# Substitutions in an antibody Fv directed at RsfS

The target was ribosomal silencing factor RsfS from Synergistota, or possibly one domain of it. Its binding site spanned strands, loops and a helical stretch, where aromatic and aliphatic side chains lay among charged ones.

Target sequence: MKKANRLRDFEYLYNALADKRGLDIVAMDMEGSAAISDTFVLVTANSEIHMSTLRDAALEALHSQGLQSMVEGYDSSQWRLIDAGEVVVHVFSRAGRDHYKLEKLWGDAPTFHFTYED

Starting Fv: VH: QVQLVQSGAEVKKPGASVKVSCRASGYDIKEYPISWVRQAPGQGLEWMGWINPQFGGKDYSQKLQGRVTMTTDTSTNTVYMELRTLQSDDTAVYYCARENFPGALRGSSDNMDVWGQGTTVTVSS VL: DVVMTQSPLSLPVTLGQPASISCRSSQSLRAFYGISALNWFQQGPGQSPRRLIYKGSNRDSGVPDRFSGSGSGTDFTLKISRVEAEDVGVYYCMQYLALSLTFGGGTKVEIK

Here is the predicted structure of the unmutated complex.
């Protein structure tokens, strides 16, 4: 087991999002990039209601780890952010994910693509 | 002390290509994306595209898609912009500028805080 | 994408008098953490642009107190309380919600 893969430390979060049917769950290692956090977790929703469900799932998962978080709605119909300091969760609509191109900005960054097997 | 220094003026014929360099000093170019912006004579500022030197991400304006390529050389702390198939309306001053993250995700004052001095490209028709 | 509309296009001002430049966006520029994703730039004759105001209202280092930015959402204003000869140039607003930037058309400030 490789201790250096910091993104594995957030599997509790990936699982919580997957349990609520979050799409295209990707974690990105932002260390050294001058971003607001060392870890971004991206997830796509298929509706505004689903965005709220994923937001709440992320909040609950982060709280279970003792993390305090802040919710922001940038373009609240397309992109919401849950900032827990050590990790920032980005909840997108499909349109928002394609429009803001956050993954494209860090195209070769170390990433973890969560695959829900069940 | 942060500076972006661009290569010198160029005169080109229609159909040629131009490659403009933008070298950073006072910081590591991997820390910030770089945008390219051009300004035709007597006109406003037109965004051309961005590149993230750390991870190779890039995007170009739809108007210039297919004609522009942006690359980096991190060993010389330099970003390049190449514009191909030049036409007379590509005559402009070309600027590089330091960007930040989308959504102001870096809560600092960093977006386009530093501009290069500009590179005049003249395309004779 | 986001359309930025500046007015006026030309602004002749008597030396020592105030100047006001308007910038409107086709959508809200409110970003995360309450930030306005709007910068103002000054471009003197023959010079590259210089940032004056970031995040809608914050003066950049070395920018005189006579410059101020205000506004939120879709409507922003740059004010010069007392225009000096060195303020001649073109002023641009720019949105940066995404890295796909758009600029206003510019406002030329000149001394009449």
């Amino acid at each position: 087991m490789k201790k250096a893969n910091r993104l594995r430390d957030f599997e509790y979060l990936y699982n919580a999002l997957a349990d609520k049917r979050g799409l295209d769950i990707v974690a990105m290692d932002m260390e050294g990039s001058a971003a607001i956090s060392d870890t971004f977790v991206l997830v796509t929703a298929n509706s505004e209601i689903h965005m709220s469900t994923l937001r709440d799932a992320a909040l609950e998962a982060l709280h279970s780890q003792g993390l305090q978080s802040m919710v922001e709605g940038y373009d609240s119909s397309q992109w919401r952010l849950i900032d827990a300091g050590e990790v920032v969760v980005h909840v997108f609509s499909r349109a928002g994910r394609d429009h803001y191109k956050l993954e494209k900005l860090w195209g070769d960054a170390p990433t973890f693509h969560f695959t829900y097997e069940d | 002390q942060v500076q972006l220094v661009q290569s010198g003026a160029e005169v080109k014929k229609p159909g040629a290509s131009v490659k403009v360099s933008c070298r950073a000093s006072g910081y590591d170019i991997k820390e910030y994306p770089i945008s390219w912006v051009r300004q035709a004579p007597g006109q406003g500022l037109e965004w051309m595209g961005w590149i993230n030197p750390q991870f190779g991400g890039k995007d170009y304006s739809q108007k210039l898609q297919g004609r522009v390529t942006m690359t980096t050389d991190t060993s010389t702390n330099t970003v390049y912009m190449e514009l191909r198939t030049l036409q007379s309306d590509d005559t402009a001053v070309y600027y590089c500028a330091r960007e930040n993250f989308p959504g102001a995700l870096r809560g600092s004052s960093d977006n386009m805080d530093v501009w290069g001095q500009g590179t005049t490209v003249t395309v004779s028709s | 994408d986001v359309v930025m509309t500046q007015s006026p296009l030309s602004l002749p001002v008597t030396l020592g008098q105030p100047a006001s430049i308007s910038c409107r966006s086709s959508q809200s520029l409110r970003a995360f953490y309450g930030i306005s994703a709007l910068n103002w730039f000054q471009q003197g004759p023959g010079q590259s642009p210089r940032r004056l105001i970031y995040k809608g209202s914050n003066r950049d280092s070395g920018v005189p107190d006579r410059f101020s930015g205000s506004g939120s959402g879709t409507d922003f204003t740059l004010k010069i309380s007392r225009v000096e000869a060195e303020d001649v140039g073109v002023y641009y607003c720019m949105q940066y919600l995404a890295l796909s930037l758009t600029f206003g058309g510019g406002t030329k400030v000149e001394i009449k």

All structures and effects on binding were computed, and none was tested experimentally. Numbering runs sequentially along each chain. Binder residues carry the prefix VH or VL, and unprefixed residues belong to the target.

In the starting model, CDR-H2 lay against the segment from K104 to A109. CDR-H3 reached A34, I36, F40 and L105, while CDR-L1 covered E72, Y74, W79 and their neighbours.

## Step 1: VH G103F

VH G103, in CDR-H3, had no persistent contact with the target. With VH G103F, the models suggested, the binder might well bind more avidly, and the substitution was carried forward.

The new ring lay against F40, W79, L102, L105 and W106, and probably helped by covering hydrophobic surface that glycine could not reach. VH R106 also gained a salt bridge with D83, although VH F101 lost contact with A34, A35 and W106.

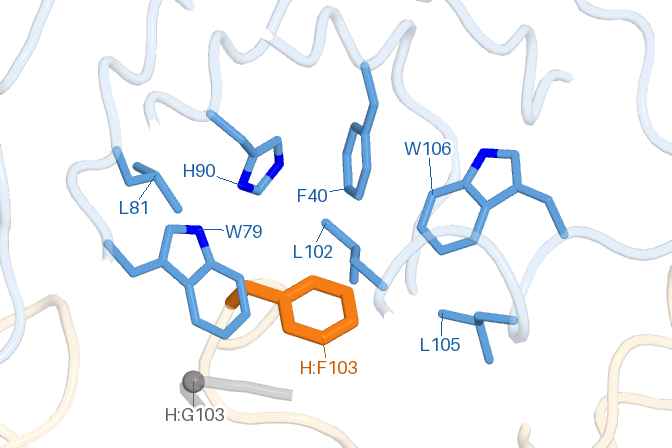
VH G103F, with the old binder overlaid on the new pose, the old residue in gray, the new in orange, and target F40, W79, L102, L105 and W106 in blue. These views use one predicted model apiece and draw its polar contacts as dashes; only those that persist from model to model count as bonds in the text.

## Step 2: VH A104G

VH A104, in CDR-H3, only grazed A35 and I36 before it was changed to glycine. Relative to the best design so far, predicted affinity was lowered, so alanine stayed.

Glycine made no lasting contact, and VH F103 came away from F40 and L105. Removing the methyl group may have made the loop too flexible to hold its shape.

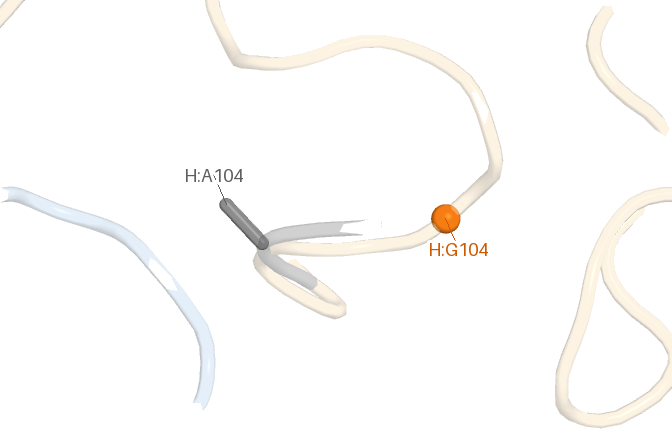
VH A104G, with the old binder overlaid on the new pose and no target residue near enough to draw.

## Step 3: VL A98V

VL A98, in CDR-L3, rested against Y100. Where VL A98V was made, modelled affinity was roughly preserved, and the substitution was not adopted.

Valine reached H99 as well as Y100, but contacts shifted elsewhere, with VH F103 leaving F40, L102 and L105. The gains and losses may have offset each other.

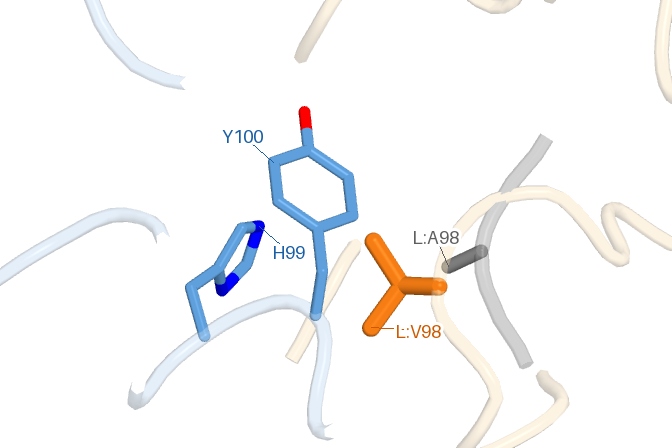
VL A98V beside target H99 and Y100.

## Step 4: VH F55W

VH F55, in CDR-H2, touched M30, W106, D108 and A109 and shared a main-chain hydrogen bond with D108. When tryptophan was introduced, the prediction was looser binding, and phenylalanine was retained.

Tryptophan kept these contacts and added S33, but VH F103 lost F40 and W106. The larger ring may have been accommodated at the expense of packing elsewhere.

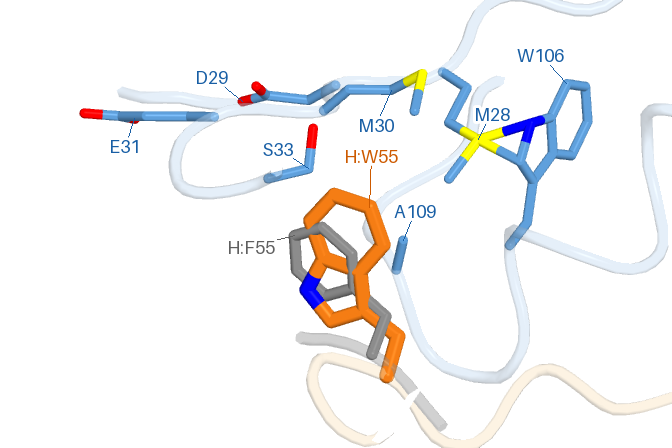
VH F55W with target M30, S33, W106 and A109.

## Step 5: VH R106H

VH R106, in CDR-H3, formed a salt bridge with D83 and a hydrogen bond to the G85 backbone. With VH R106H, the binder was expected to bind less avidly, and the change was set aside.

Histidine lay against I36 and made neither polar interaction. Being shorter and mostly uncharged, it was probably a poor substitute for arginine near an acidic residue.

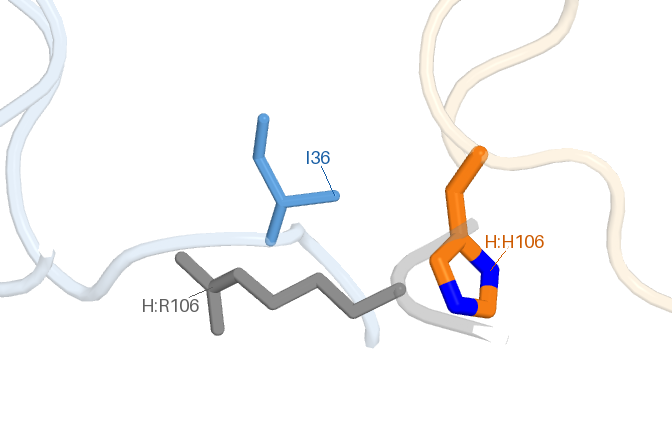
VH R106H near target I36, with the old binder overlaid on the new pose.

## Step 6: VL Y33V

Valine was next placed at VL Y33, a CDR-L1 residue that contacted M70 and E72, with a backbone hydrogen bond to E72 and a further hydrogen bond to D83. Against the best design so far, computed affinity was greatly lowered, and tyrosine was kept.

Valine had no stable contact with the target. It apparently lacked the reach to cover these strands, and it had no hydroxyl to offer D83.

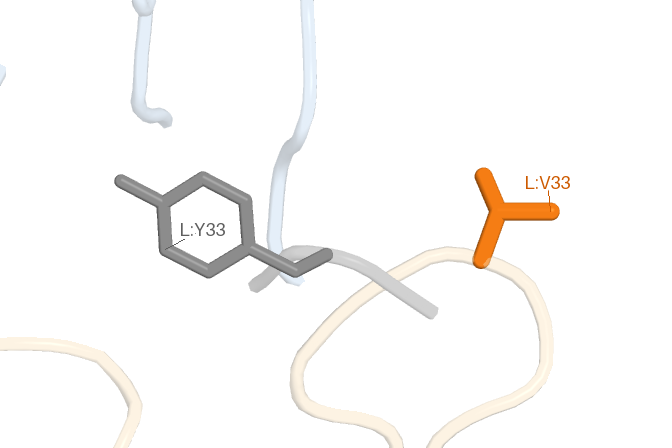
VL Y33V, with the old binder overlaid on the new pose and no target residue within drawing range.

## Step 7: VL F32R

VL F32, also in CDR-L1, nestled among E72, G73, Y74, W79 and L81. Where VL F32R was made, predicted affinity fell steeply, and the substitution was discarded.

Arginine retained packing only with Y74. It formed a salt bridge with D83, while VH R106 lost its own. The design thus seemed to give up broad aromatic packing merely to exchange one partner of D83 for another.

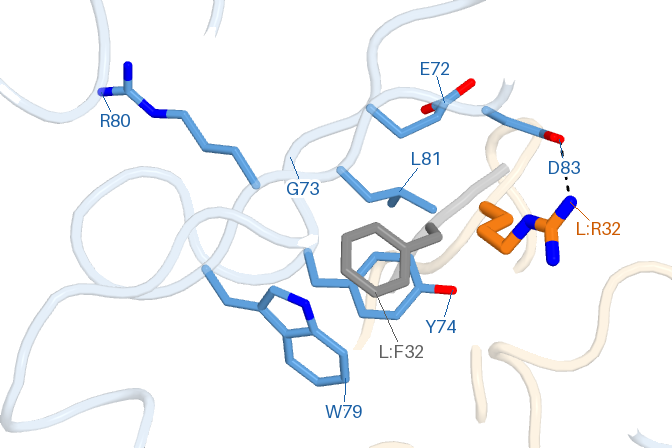
VL F32R among target E72, Y74, W79, L81 and D83.

## Step 8: VL L99Y

VL L99, in CDR-L3, made only glancing contact with Y100, K101 and L102. Introducing tyrosine gave looser modelled binding, so leucine remained.

Tyrosine settled against Y100 and K101, but the VH R106 salt bridge with D83 and the VH K58 main-chain bond with K104 disappeared. Its bulk may have shifted the Fv enough to disrupt them.

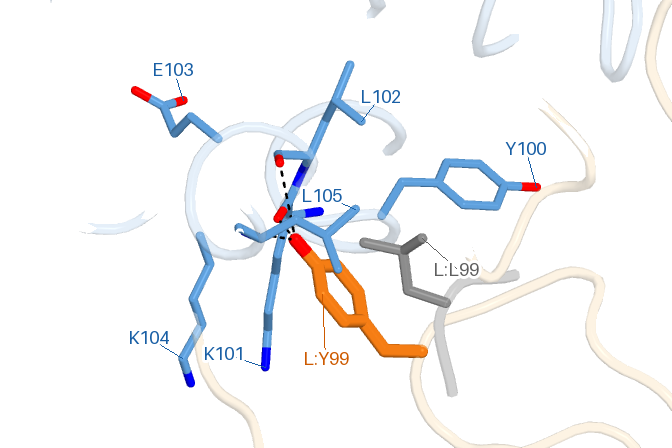
VL L99Y alongside target Y100 through L105.

## Step 9: VH R106Y

VH R106 still bonded to D83 and the G85 backbone in the best design so far. With VH R106Y, the binder was predicted to hold the target less avidly, and arginine was retained.

Tyrosine contacted I36 and L81, while VH F103 lost W79 and L102. As with histidine, ring packing apparently did not compensate for the charge and hydrogen bonding of arginine.

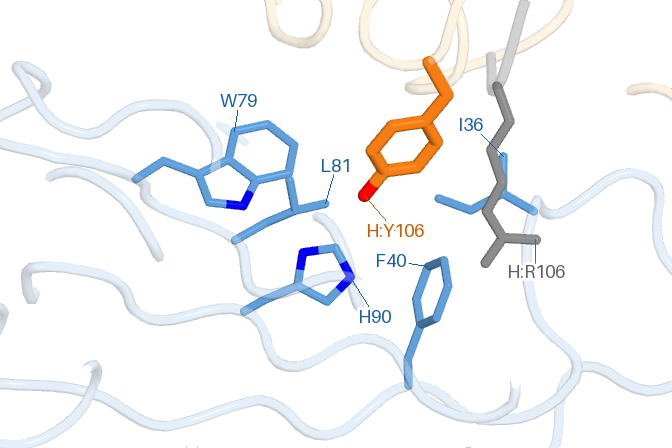
VH R106Y with target I36, F40, W79, L81 and H90, the old binder overlaid on the new pose.

## Step 10: VH P102L

VH P102, which just brushed Y74 from CDR-H3, was replaced by leucine. Relative to the best design so far, estimated affinity was lowered, and proline stayed.

Leucine reached F40, L102, L105 and W106, but VH F103 parted from W79 and L102. The adjacent side chains may have competed for the same hydrophobic patch, and the loop may also have missed the rigidity of proline.

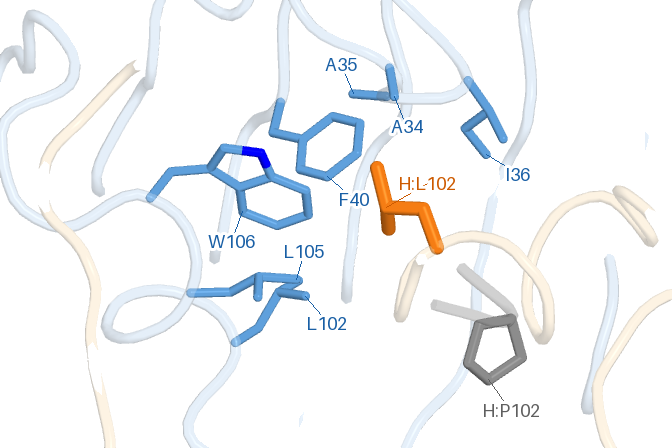
VH P102L with target F40, L102, L105 and W106, the old binder overlaid on the new pose.

## Step 11: VH F55L

VH F55 lay against M30, W106, D108 and A109. Where VH F55L was made, computed affinity dropped sharply, and the change was not kept.

Leucine preserved the main-chain bond with D108 but packed only against A109. Together with the tryptophan result, this suggested that the site suited the size and flat shape of a phenyl ring.

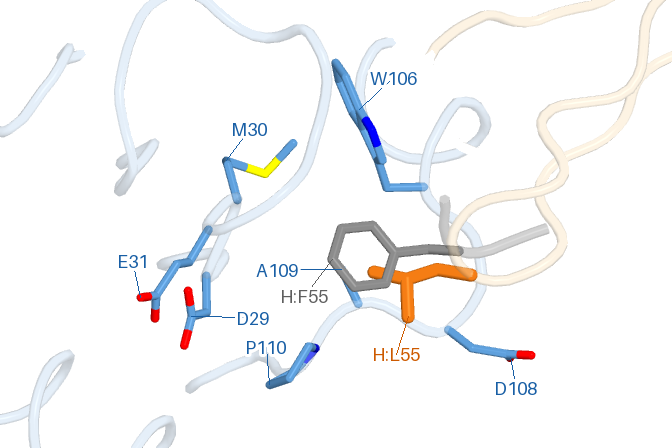
VH F55L with target M30, W106, D108, A109 and P110.

## Step 12: VH N111S

VH N111, in CDR-H3, made no sustained contact with the target. When serine was introduced, the prediction was tighter binding, and VH G103F + VH N111S became the best design so far.

Serine did not engage the target either, so direct contacts did not explain the gain. Elsewhere in the loop, VH A104 gained a main-chain hydrogen bond with I36 and VH L105 met A34 and W106, while VH F103 left F40, L102 and L105. The smaller residue may have let CDR-H3 settle differently.

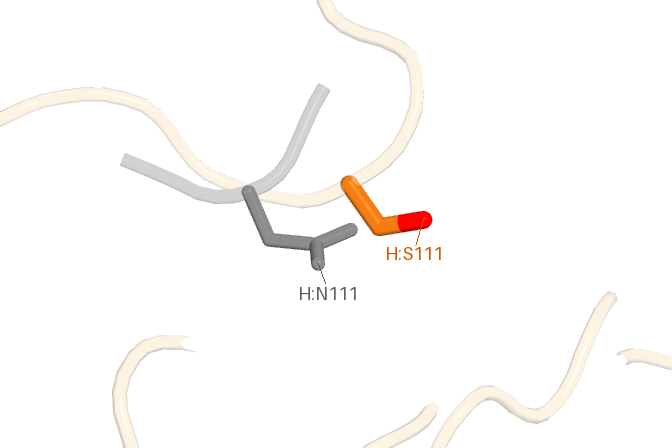
VH N111S, with no target residue close enough to show.

## Step 13: VH K58G

VH K58, in CDR-H2, shared a main-chain hydrogen bond with K104. With VH K58G, the models indicated, the binder might well bind less avidly, and lysine was kept.

Glycine made the same bond, leaving the loss unexplained by contacts. Greater backbone freedom was one possible cause.

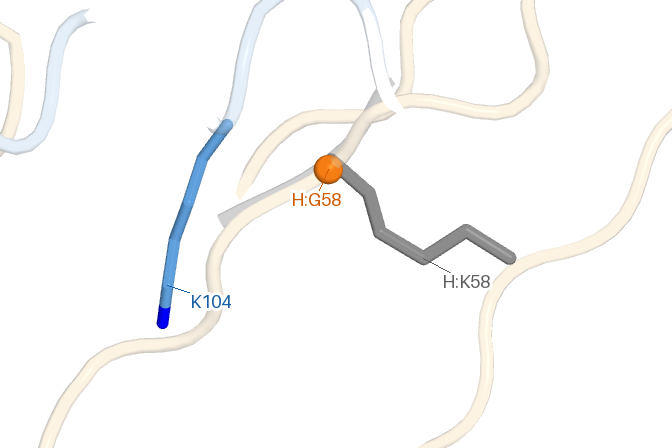
VH K58G beside target K104.

## Step 14: VH F55V

Valine was tried at VH F55, which now touched S33, W106, D108 and A109. Compared with the best design so far, predicted affinity was lowered, and phenylalanine remained.

Valine kept the main-chain bond with D108, but its packing was confined to W106. That bond had survived every substitution here, so the preference for phenylalanine probably arose from side-chain fit.

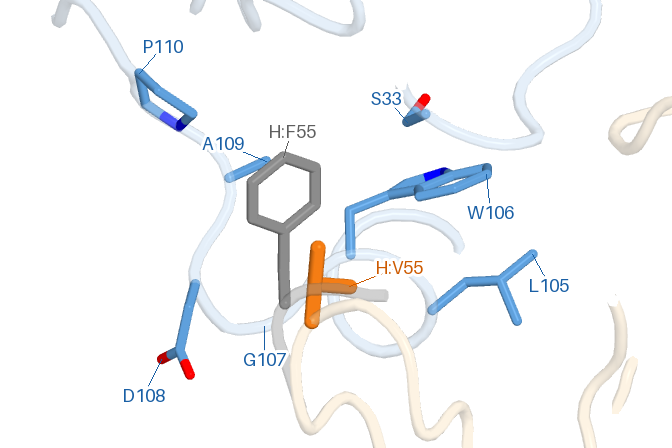
VH F55V with target S33, W106, D108 and A109.

## Step 15: VL G34K

VL G34, in CDR-L1, lay in marginal contact with E72. Where VL G34K was made, modelled affinity declined, and glycine was retained.

Lysine found no stable partner despite the nearby glutamate, and VL R30 lost a salt bridge with D75. Glycine may have permitted a loop conformation that lysine disfavored.

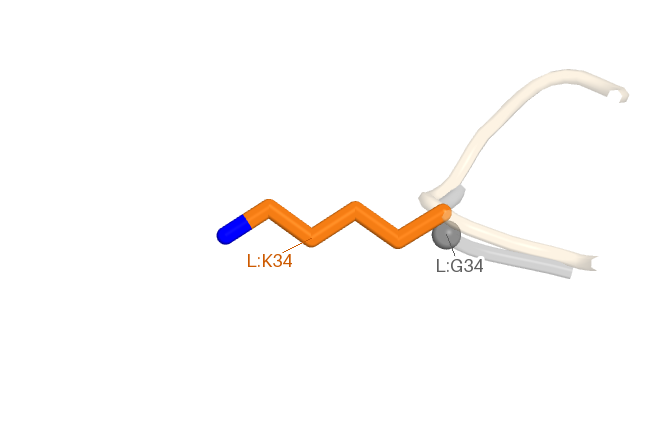
VL G34K, with no target residue near enough to appear.

## Step 16: VL F32V

VL F32 contacted E72, G73, Y74, W79, R80 and L81. Introducing valine led to looser predicted binding, and the substitution was dropped.

Valine reached only Y74 and L81, and hydrogen bonds from VL S28 to D75 and from VL Y33 to E72 were lost. Like arginine, it seemed unable to reproduce the broad packing of the ring.

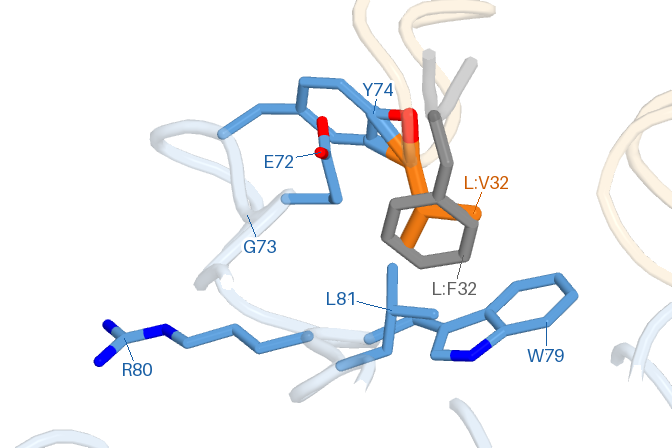
VL F32V among target E72, G73, Y74, W79, R80 and L81.

## VH G103F + VH N111S

The best design overall carried VH G103F + VH N111S. It was predicted to bind far better than the starting Fv, and its interface was modelled with confidence.

Final Fv: VH: QVQLVQSGAEVKKPGASVKVSCRASGYDIKEYPISWVRQAPGQGLEWMGWINPQFGGKDYSQKLQGRVTMTTDTSTNTVYMELRTLQSDDTAVYYCARENFPFALRGSSDSMDVWGQGTTVTVSS VL: DVVMTQSPLSLPVTLGQPASISCRSSQSLRAFYGISALNWFQQGPGQSPRRLIYKGSNRDSGVPDRFSGSGSGTDFTLKISRVEAEDVGVYYCMQYLALSLTFGGGTKVEIK

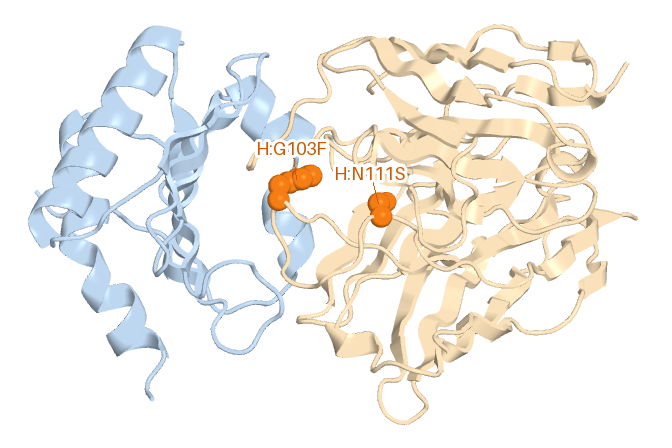
The whole final complex, with the target in pale blue, the binder in pale orange, and the side chains of VH G103F + VH N111S as orange spheres.

## What the predictions favored against RsfS

The predictions favored aromatic side chains across the interface: phenylalanine at VL 32 against Y74, W79 and L81, tyrosine at VL 33 to cover M70 and bond to D83, and phenylalanine at VH 55 against W106 and A109. Phenylalanine also outperformed glycine at VH 103, where it finally rested on W79.

At VH 106, arginine was preferred to either ring tried. Its acidic partner was D83 during those comparisons and D38 in the final model, where it also bonded to the backbone from S33 to A35. Positions with little side-chain contact mattered too, perhaps through loop shape. The models favored lysine at VH 58, proline at VH 102, alanine at VH 104, serine at VH 111 and glycine at VL 34.

The predictions argued most strongly against replacing the aromatic anchors with aliphatic or charged residues. They also disfavored new glycines at VH 58 and VH 104, and extra bulk at VH 55, VH 102 and VL 99, where local contacts were gained while others were lost.